# Fitting a nanobody to a CheY-like protein

A helical surface that mixes leucine, valine and phenylalanine with charged side chains poses a chemical problem: a binder must cover the nonpolar groups without stranding nearby charges away from water. Here that surface belongs to a CheY-like chemotaxis protein from Verrucomicrobiaceae, and the binder is a nanobody.

Target: MSDTPISAPSAHGGPLKVLVVDDGRSSADVLGLFFELEGHQVTVVYDGSSALEKVREVPPDLIVMDLNMPGLSGYETAGMIREMEGGGGIHLYALSGGLADVEGVKAREAGFDGFLPKPVVPDDLRALLAGLPV

Starting nanobody: EVQLVESGGGLVQPGGSLRLSCTASGMIFDLNAMGWYRQAPGNQRELAATILGTTMTAYADSVKGRFTISRDKNTVYLQMNSLKPEDTAVYYCHLAQRRRGAPVLNYWGQGTQVTVSS

Computed backbone of the complex, before any changes:
Amino acid sequence: MSDTPISAPSAHGGPLKVLVVDDGRSSADVLGLFFELEGHQVTVVYDGSSALEKVREVPPDLIVMDLNMPGLSGYETAGMIREMEGGGGIHLYALSGGLADVEGVKAREAGFDGFLPKPVVPDDLRALLAGLPV
Amino acid sequence: EVQLVESGGGLVQPGGSLRLSCTASGMIFDLNAMGWYRQAPGNQRELAATILGTTMTAYADSVKGRFTISRDKNTVYLQMNSLKPEDTAVYYCHLAQRRRGAPVLNYWGQGTQVTVSS
Repeated sequence: MSDTPISAPSAHGGPLKVLVVDDGRSSADVLGLFFELEGHQVTVVYDGSSALEKVREVPPDLIVMDLNMPGLSGYETAGMIREMEGGGGIHLYALSGGLADVEGVKAREAGFDGFLPKPVVPDDLRALLAGLPV
Repeated sequence: EVQLVESGGGLVQPGGSLRLSCTASGMIFDLNAMGWYRQAPGNQRELAATILGTTMTAYADSVKGRFTISRDKNTVYLQMNSLKPEDTAVYYCHLAQRRRGAPVLNYWGQGTQVTVSS
């Protein structure tokens, strides 16, 4: 594995459209700035209803979404996204402050592709981006 | 207008240490990142270290464990330990900031030379 020829990055080979969803405005904004500085097109919203509106307007390539939000939870929002036409093709990653084992199972059942523990650190975000299937 | 004032570069032997500082003045938005990019001769400018807001830090893999970025309001510091010849570069202070819904604005310092040579 370590000595195979270098392949193209596993991402889409160019800027992704990234949607960040977190009701913590400061943390959402910083996460959005991170993705933008990594060269991506970023939209930041602060609740599930706004996330659904943005997905309908311009389907993103990647969503990073907090599980625990007032109103529509991340679980409910993920389920609604997966029911949308084309929603199965969106990479959907959960942000979690709770126990990884329990929240991981619930997140997968709601339609998430994976999950990141809070506090979110750049190494985890870069690993996420590097591991995205094309 | 935003200005970035850097200091702390110089000549050091391998294994040595340097500390860079950079102060931003002018209209600084709450949502910003400050840090350093570096450019060796013949290379593209690359990230060395940055701090986004007050808490999220990012480092190039080549400097992890040797460089530490820290921040006090609009002043950012880069502690560079265990310096290697490959760290030789011009280090540019960088500020990226935005208002919600607006494009990111980028600002650069004049650069300070770091030379690691025996």

All structures and binding changes here are computational predictions, not experimental observations. Residues are numbered sequentially along each chain, not by an antibody scheme.

## CDR2 and the nonpolar patch

Trial 1. Is the nanobody predicted to be a worse binder after L52Y and A58G?

Result: Yes, it is predicted to bind far worse. In the starting binder, Leu52 rests on target Leu33 and Phe34, and Ala58 on target Pro122. The variant cannot be placed reliably, so its contacts are unknown. Tyrosine may crowd the patch, or glycine may loosen the backbone, but their effects cannot be separated. The starting design remains the running best.

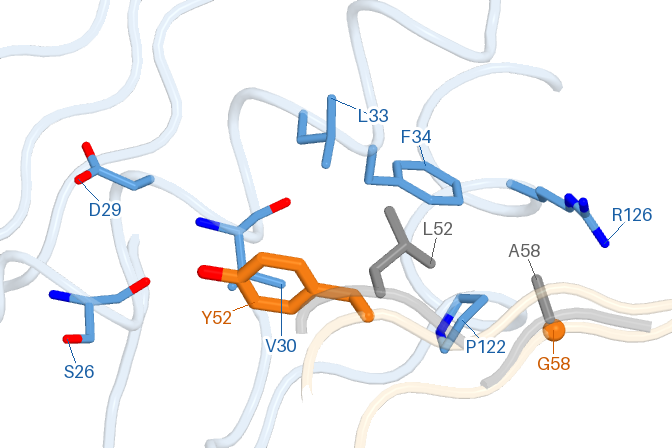
L52Y and A58G, overlaid on the earlier pose near target Leu33, Phe34 and Pro122, with old side chains gray, new ones orange and target residues blue. Each close-up shows one of several predicted models, with close polar atoms joined by dashes; the discussion ignores those that don't recur across predictions.

## CDR3 and CDR1 along the target helix

Trial 2. How do A96L and V104Y rate as a modification to binding?

Result: Beneficial, by prediction, and both are carried forward. Binder Ala96 touches only target Leu37, whereas leucine also reaches Leu33 and Glu36. Binder Tyr104 keeps valine's contact with target Glu36 and adds Leu33. Fuller coverage of the helix probably outweighs two losses: binder Arg98's salt bridge to target Glu36, and binder Leu31's contact with target Val30. This trial alone cannot divide the credit.

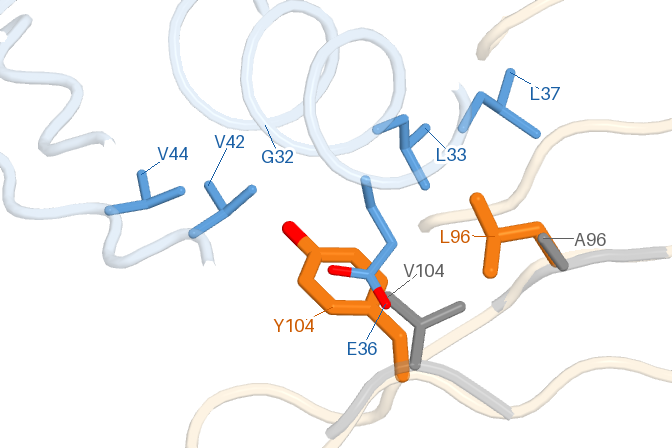
A96L and V104Y near target Leu33, Glu36 and Leu37, with the old binder overlaid on the new pose.

Trial 3. True or false: L31S would cost the binder some predicted binding?

Result: False; it gains predicted binding, and Ser31 joins the running best. In CDR1, Leu31 lies against target Asp29 and Leu33. Serine gives up Leu33 but stays against Asp29 and hydrogen-bonds to it. A small hydroxyl-bearing side chain plausibly suits that carboxylate better than a hydrocarbon does.

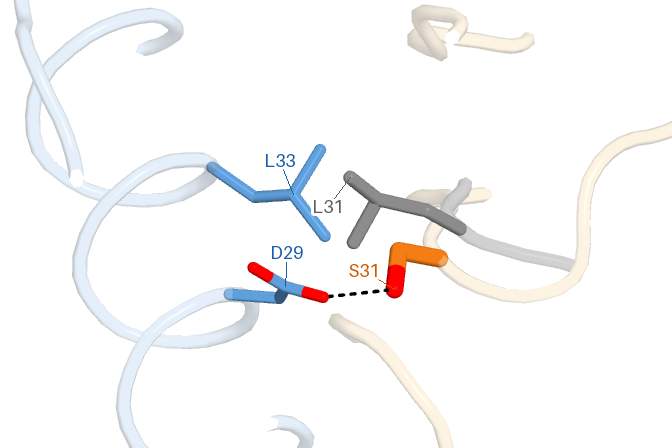
L31S beside target Asp29 and Leu33.

Trial 4. Does Y104V undermine what the running best already does well?

Result: Yes, predicted binding falls, so tyrosine stays. In the running best, Tyr104 covers target Leu33 and Glu36 and hydrogen-bonds to the backbone of Gly32. Valine retains only the Glu36 contact. Binder Ser31 also loses its hydrogen bond, although Arg98 regains its salt bridge to target Glu36. This reversion isolates position 104 and suggests that tyrosine's longer reach matters.

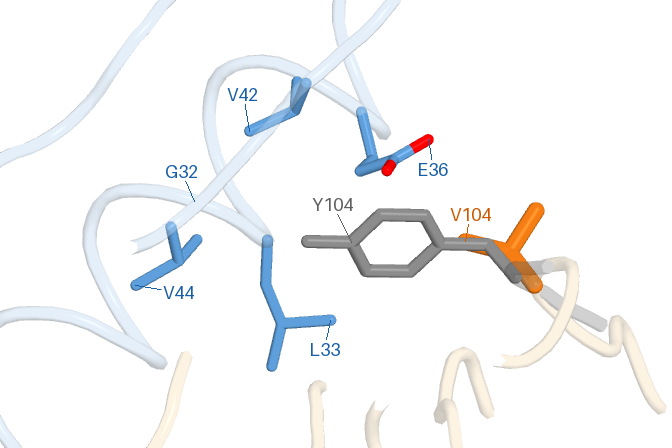
Y104V near target Gly32, Leu33 and Glu36.

## CDR2 near target Pro122

Trial 5. Is A58M harmful or helpful to the complex?

Result: Helpful, with a large predicted gain, and it is carried forward. Binder Ala58 reaches only target Pro122, while methionine spans Pro122 and Phe34. Nearby binder Met56 also picks up target Val121. The long, flexible side chain probably fills nonpolar space that alanine leaves open.

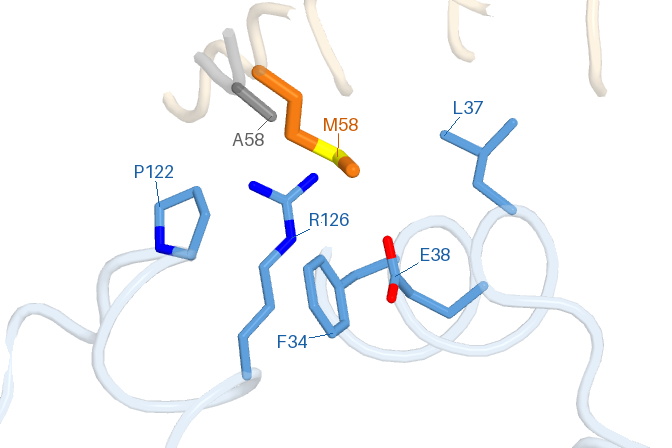
A58M near target Phe34, Leu37 and Pro122.

## Along CDR3

Trial 6. Suppose you are considering ordering the variant with Q97A and G101D. Should it bind better or worse than the running best?

Result: Neither; it is predicted to bind about the same, and is not kept. Neither position holds a lasting target contact before or after mutation. Elsewhere, binder Asn106 gains target Thr4 and binder Arg100 slips off target Tyr46, with no clear net effect.

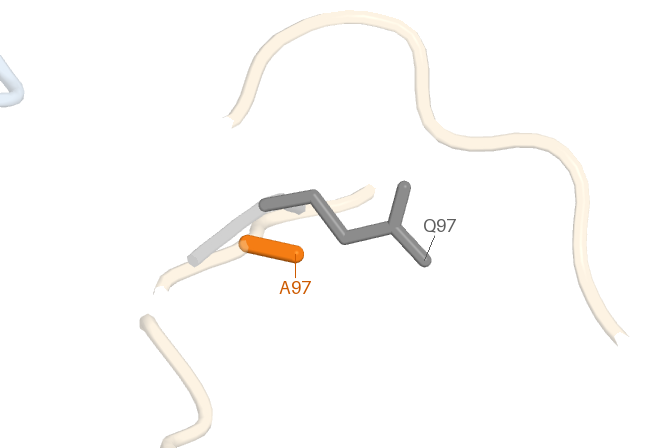
Q97A, with no target residue close enough to draw.

Trial 7. Is the nanobody a worse binder after L96G than the running best is?

Result: Yes, predicted binding is far worse, and leucine stays. Binder Leu96 lies across target Leu33, Glu36 and Leu37, whereas glycine only grazes Leu33. Binder Tyr104 also loses target Leu33, and binder Met56 loses target Val121. Removing the side chain probably leaves a gap for which the returning salt bridge from binder Arg98 to target Glu36 cannot compensate.

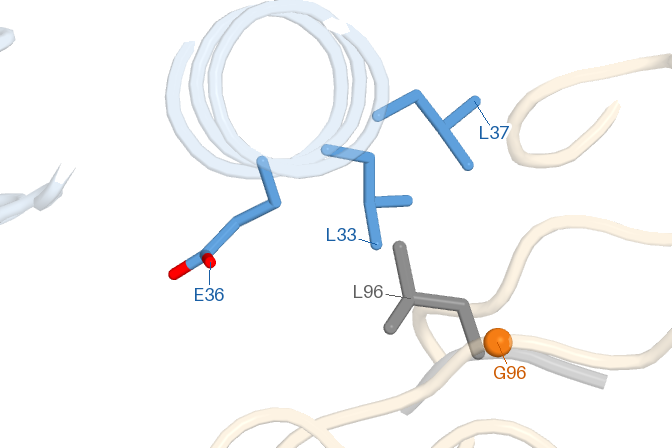
L96G opposite target Leu33, Glu36 and Leu37.

Trial 8. How does G101D alone rate as a modification to binding?

Result: Neutral, by prediction, and it is not kept. Neither glycine nor aspartate engages the target steadily, so the new charge probably stays in water. Binder Met56 loses target Val121 at no evident cost.

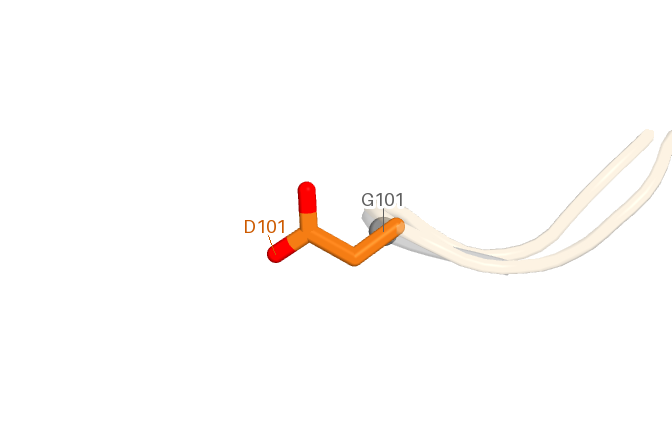
G101D, with no target residue within drawing range.

## Around CDR2 and its neighbouring loops

Trial 9. True or false: M56Y would cost the binder some predicted binding?

Result: True, and the predicted loss is large, so methionine stays. In CDR2, Met56 nestles among target Val30, Phe34, Val121 and Pro122. The tyrosine variant yields no trustworthy arrangement of the complex. A rigid ring may not fit where a flexible chain does, but there are no new contacts to confirm this.

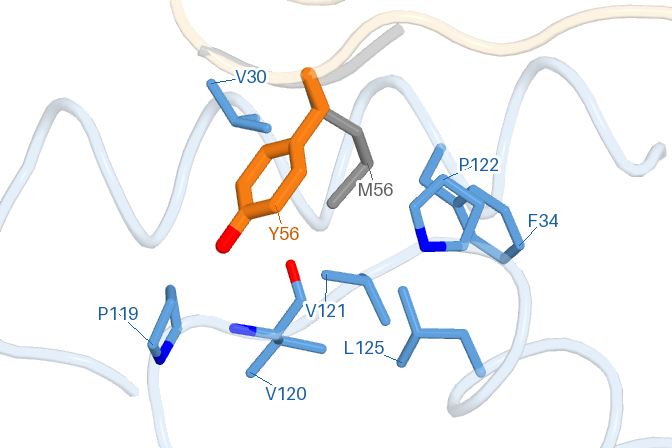
M56Y, overlaid on the earlier pose among target Val30, Phe34, Val121 and Pro122.

Trial 10. Does L105Q undermine the running best's hold on the target?

Result: No, its predicted binding keeps pace, and the running best is unchanged. Although it follows Tyr104 in CDR3, position 105 makes no persistent target contact as leucine or glutamine, which may explain why a polar replacement is tolerated.

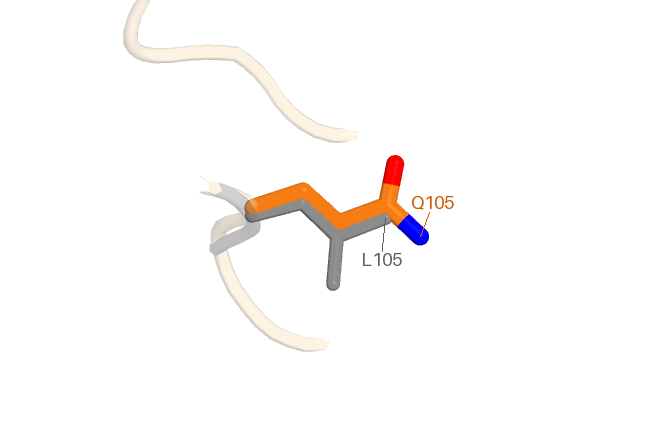
L105Q, with no target residue near enough to show.

Trial 11. Is T54P harmful or helpful to the complex?

Result: Neither; it is predicted to be roughly neutral, and is not kept. This CDR2 position has no stable target contact with either side chain. Binder Arg100 gains a salt bridge to target Asp29 and a hydrogen bond to Tyr46, while binder Met56 loses target Phe34 and Val121. These shifts may offset each other.

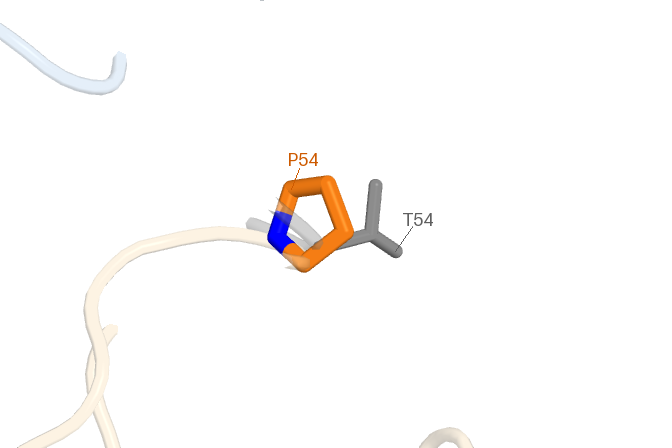
T54P, with no target residue close enough to appear.

Trial 12. Before ordering a variant with I28D and T54P, should you expect better or worse binding than the running best?

Result: Worse; predicted binding drops, and neither mutation is kept. Position 28 in CDR1 has no lasting target contact either way, and binder Pro54 now merely brushes target Ser26 and Val30. Binder Arg98 gains bonds to target Asp29 and Tyr46, but binder Met56 again loses target Phe34 and Val121, and binder Arg100 leaves Tyr46. Since T54P alone is neutral, I28D or the combination is implicated. Aspartate might disturb the shape of CDR1, but the contacts do not settle the cause.

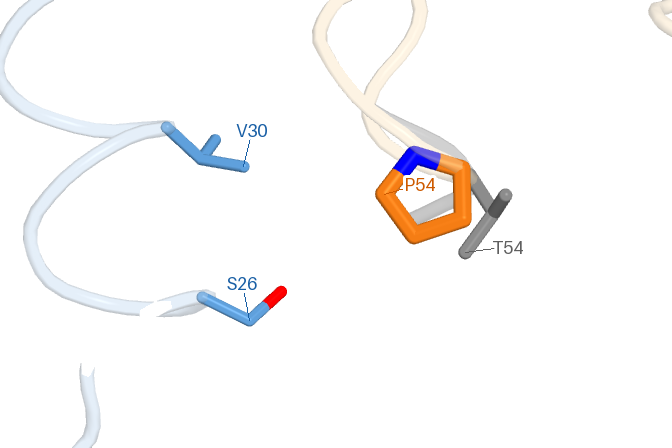
T54P near target Ser26 and Val30.

## CDR3 and the surrounding interface

Trial 13. Is the nanobody a worse binder after R99P than the running best is?

Result: No, it is predicted to bind about the same, and proline is not adopted. Neither residue at position 99 contacts the target consistently. Binder Arg98 gains a salt bridge to target Asp29, binder Tyr104 meets target Gly32, and binder Arg100 loses target Tyr46. The loop seems to adjust without net benefit.

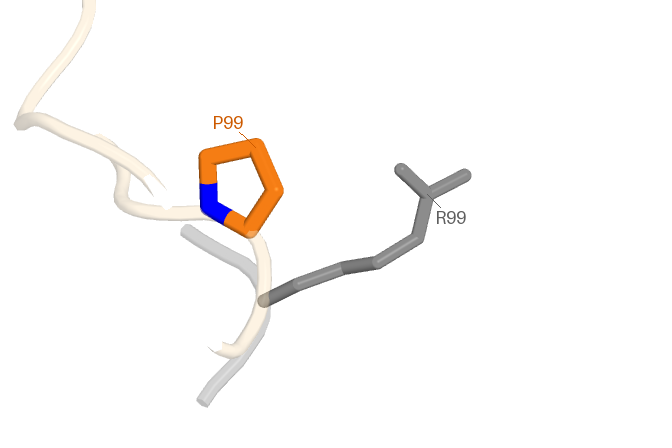
R99P, with no target residue in drawing range.

Trial 14. How do G53Y and L96G rate as a modification to binding?

Result: Very harmful, by prediction, and neither is kept. In CDR2, Gly53 only skims target Val30 and Leu33, while tyrosine settles against Ser26 and Val30. Binder Gly96, however, again gives up nearly all of leucine's packing, even as Arg98 bonds to target Glu36 and the backbone of Val42. L96G alone gives a large predicted loss, so Tyr53 fails to rescue it, and its own effect is unknown.

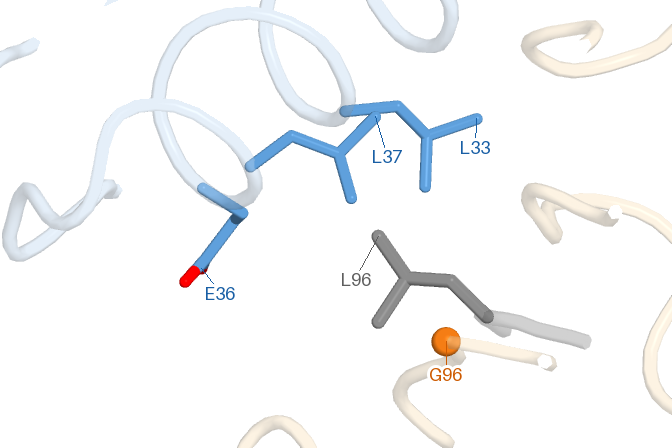
L96G beside target Leu33, Glu36 and Leu37.

Trial 15. True or false: R100Y would cost the binder some predicted binding?

Result: False; predicted binding is retained, and the running best stands. Binder Arg100 leans on target Tyr46 but sits near the like charge of target Arg25. Tyrosine preserves the packing and removes that pairing, while binder Ala33 gains contact with target Leu33. The lack of improvement suggests that the repulsion costs little.

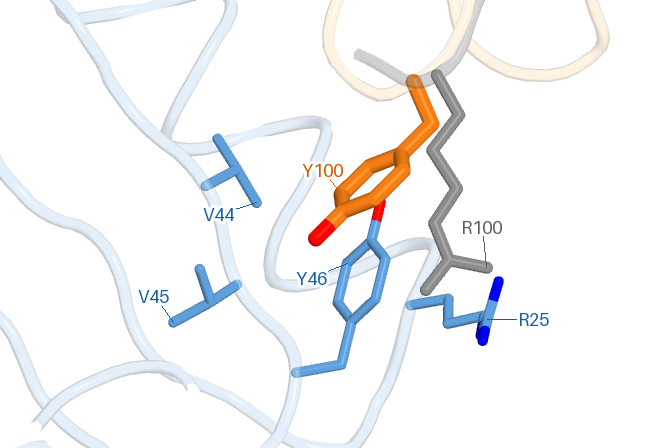
R100Y near target Arg25 and Tyr46.

Trial 16. Do L96R and Y104F undermine what the running best does well?

Result: Yes, predicted binding falls sharply, and neither is kept. Binder Arg96 still touches target Glu36 and Leu37 and adds a salt bridge to Glu36, but loses Leu33. Binder Phe104 retains tyrosine's contacts with target Leu33 and Glu36. A charge among the target's leucines is a plausible cause, though the missing hydroxyl at binder position 104 may contribute.

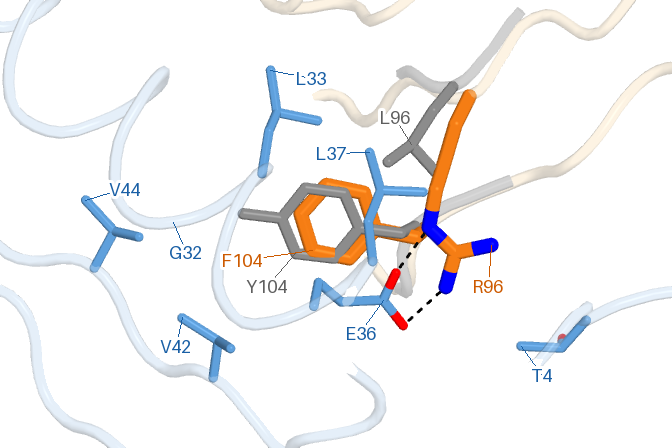
L96R and Y104F near target Gly32, Leu33, Glu36 and Leu37.

## The whole interface

The overall best is the design from trial 5, carrying L31S, A58M, A96L and V104Y. It is predicted to bind far better than the start, with a confidently modelled interface.

Final nanobody: EVQLVESGGGLVQPGGSLRLSCTASGMIFDSNAMGWYRQAPGNQRELAATILGTTMTMYADSVKGRFTISRDKNTVYLQMNSLKPEDTAVYYCHLLQRRRGAPYLNYWGQGTQVTVSS

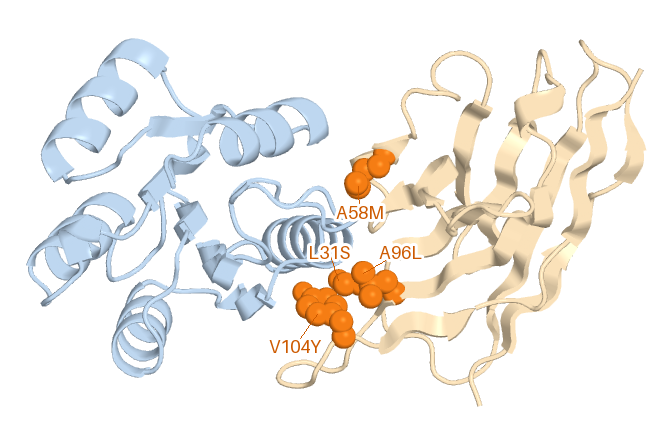
The final complex, with the target pale blue, the binder pale orange and side chains that differ from the start as orange spheres.

The predictions favor nonpolar coverage of target Leu33, Phe34, Leu37 and Pro122, supplied by binder leucines at 52 and 96 and flexible methionines at 56 and 58. At the polar border, they favor a small hydrogen-bond donor at binder position 31, facing target Asp29, and tyrosine at binder position 104, reaching across target Leu33 and Glu36. They are indifferent to the mutations tried at binder positions 97, 99, 100, 101 and 105.

They disfavor glycine at 96, valine at 104 and tyrosine at 56, along with the pairs L52Y with A58G, I28D with T54P, and L96R with Y104F. Above all, they favor preserving close nonpolar packing over trading it for a salt bridge to target Glu36.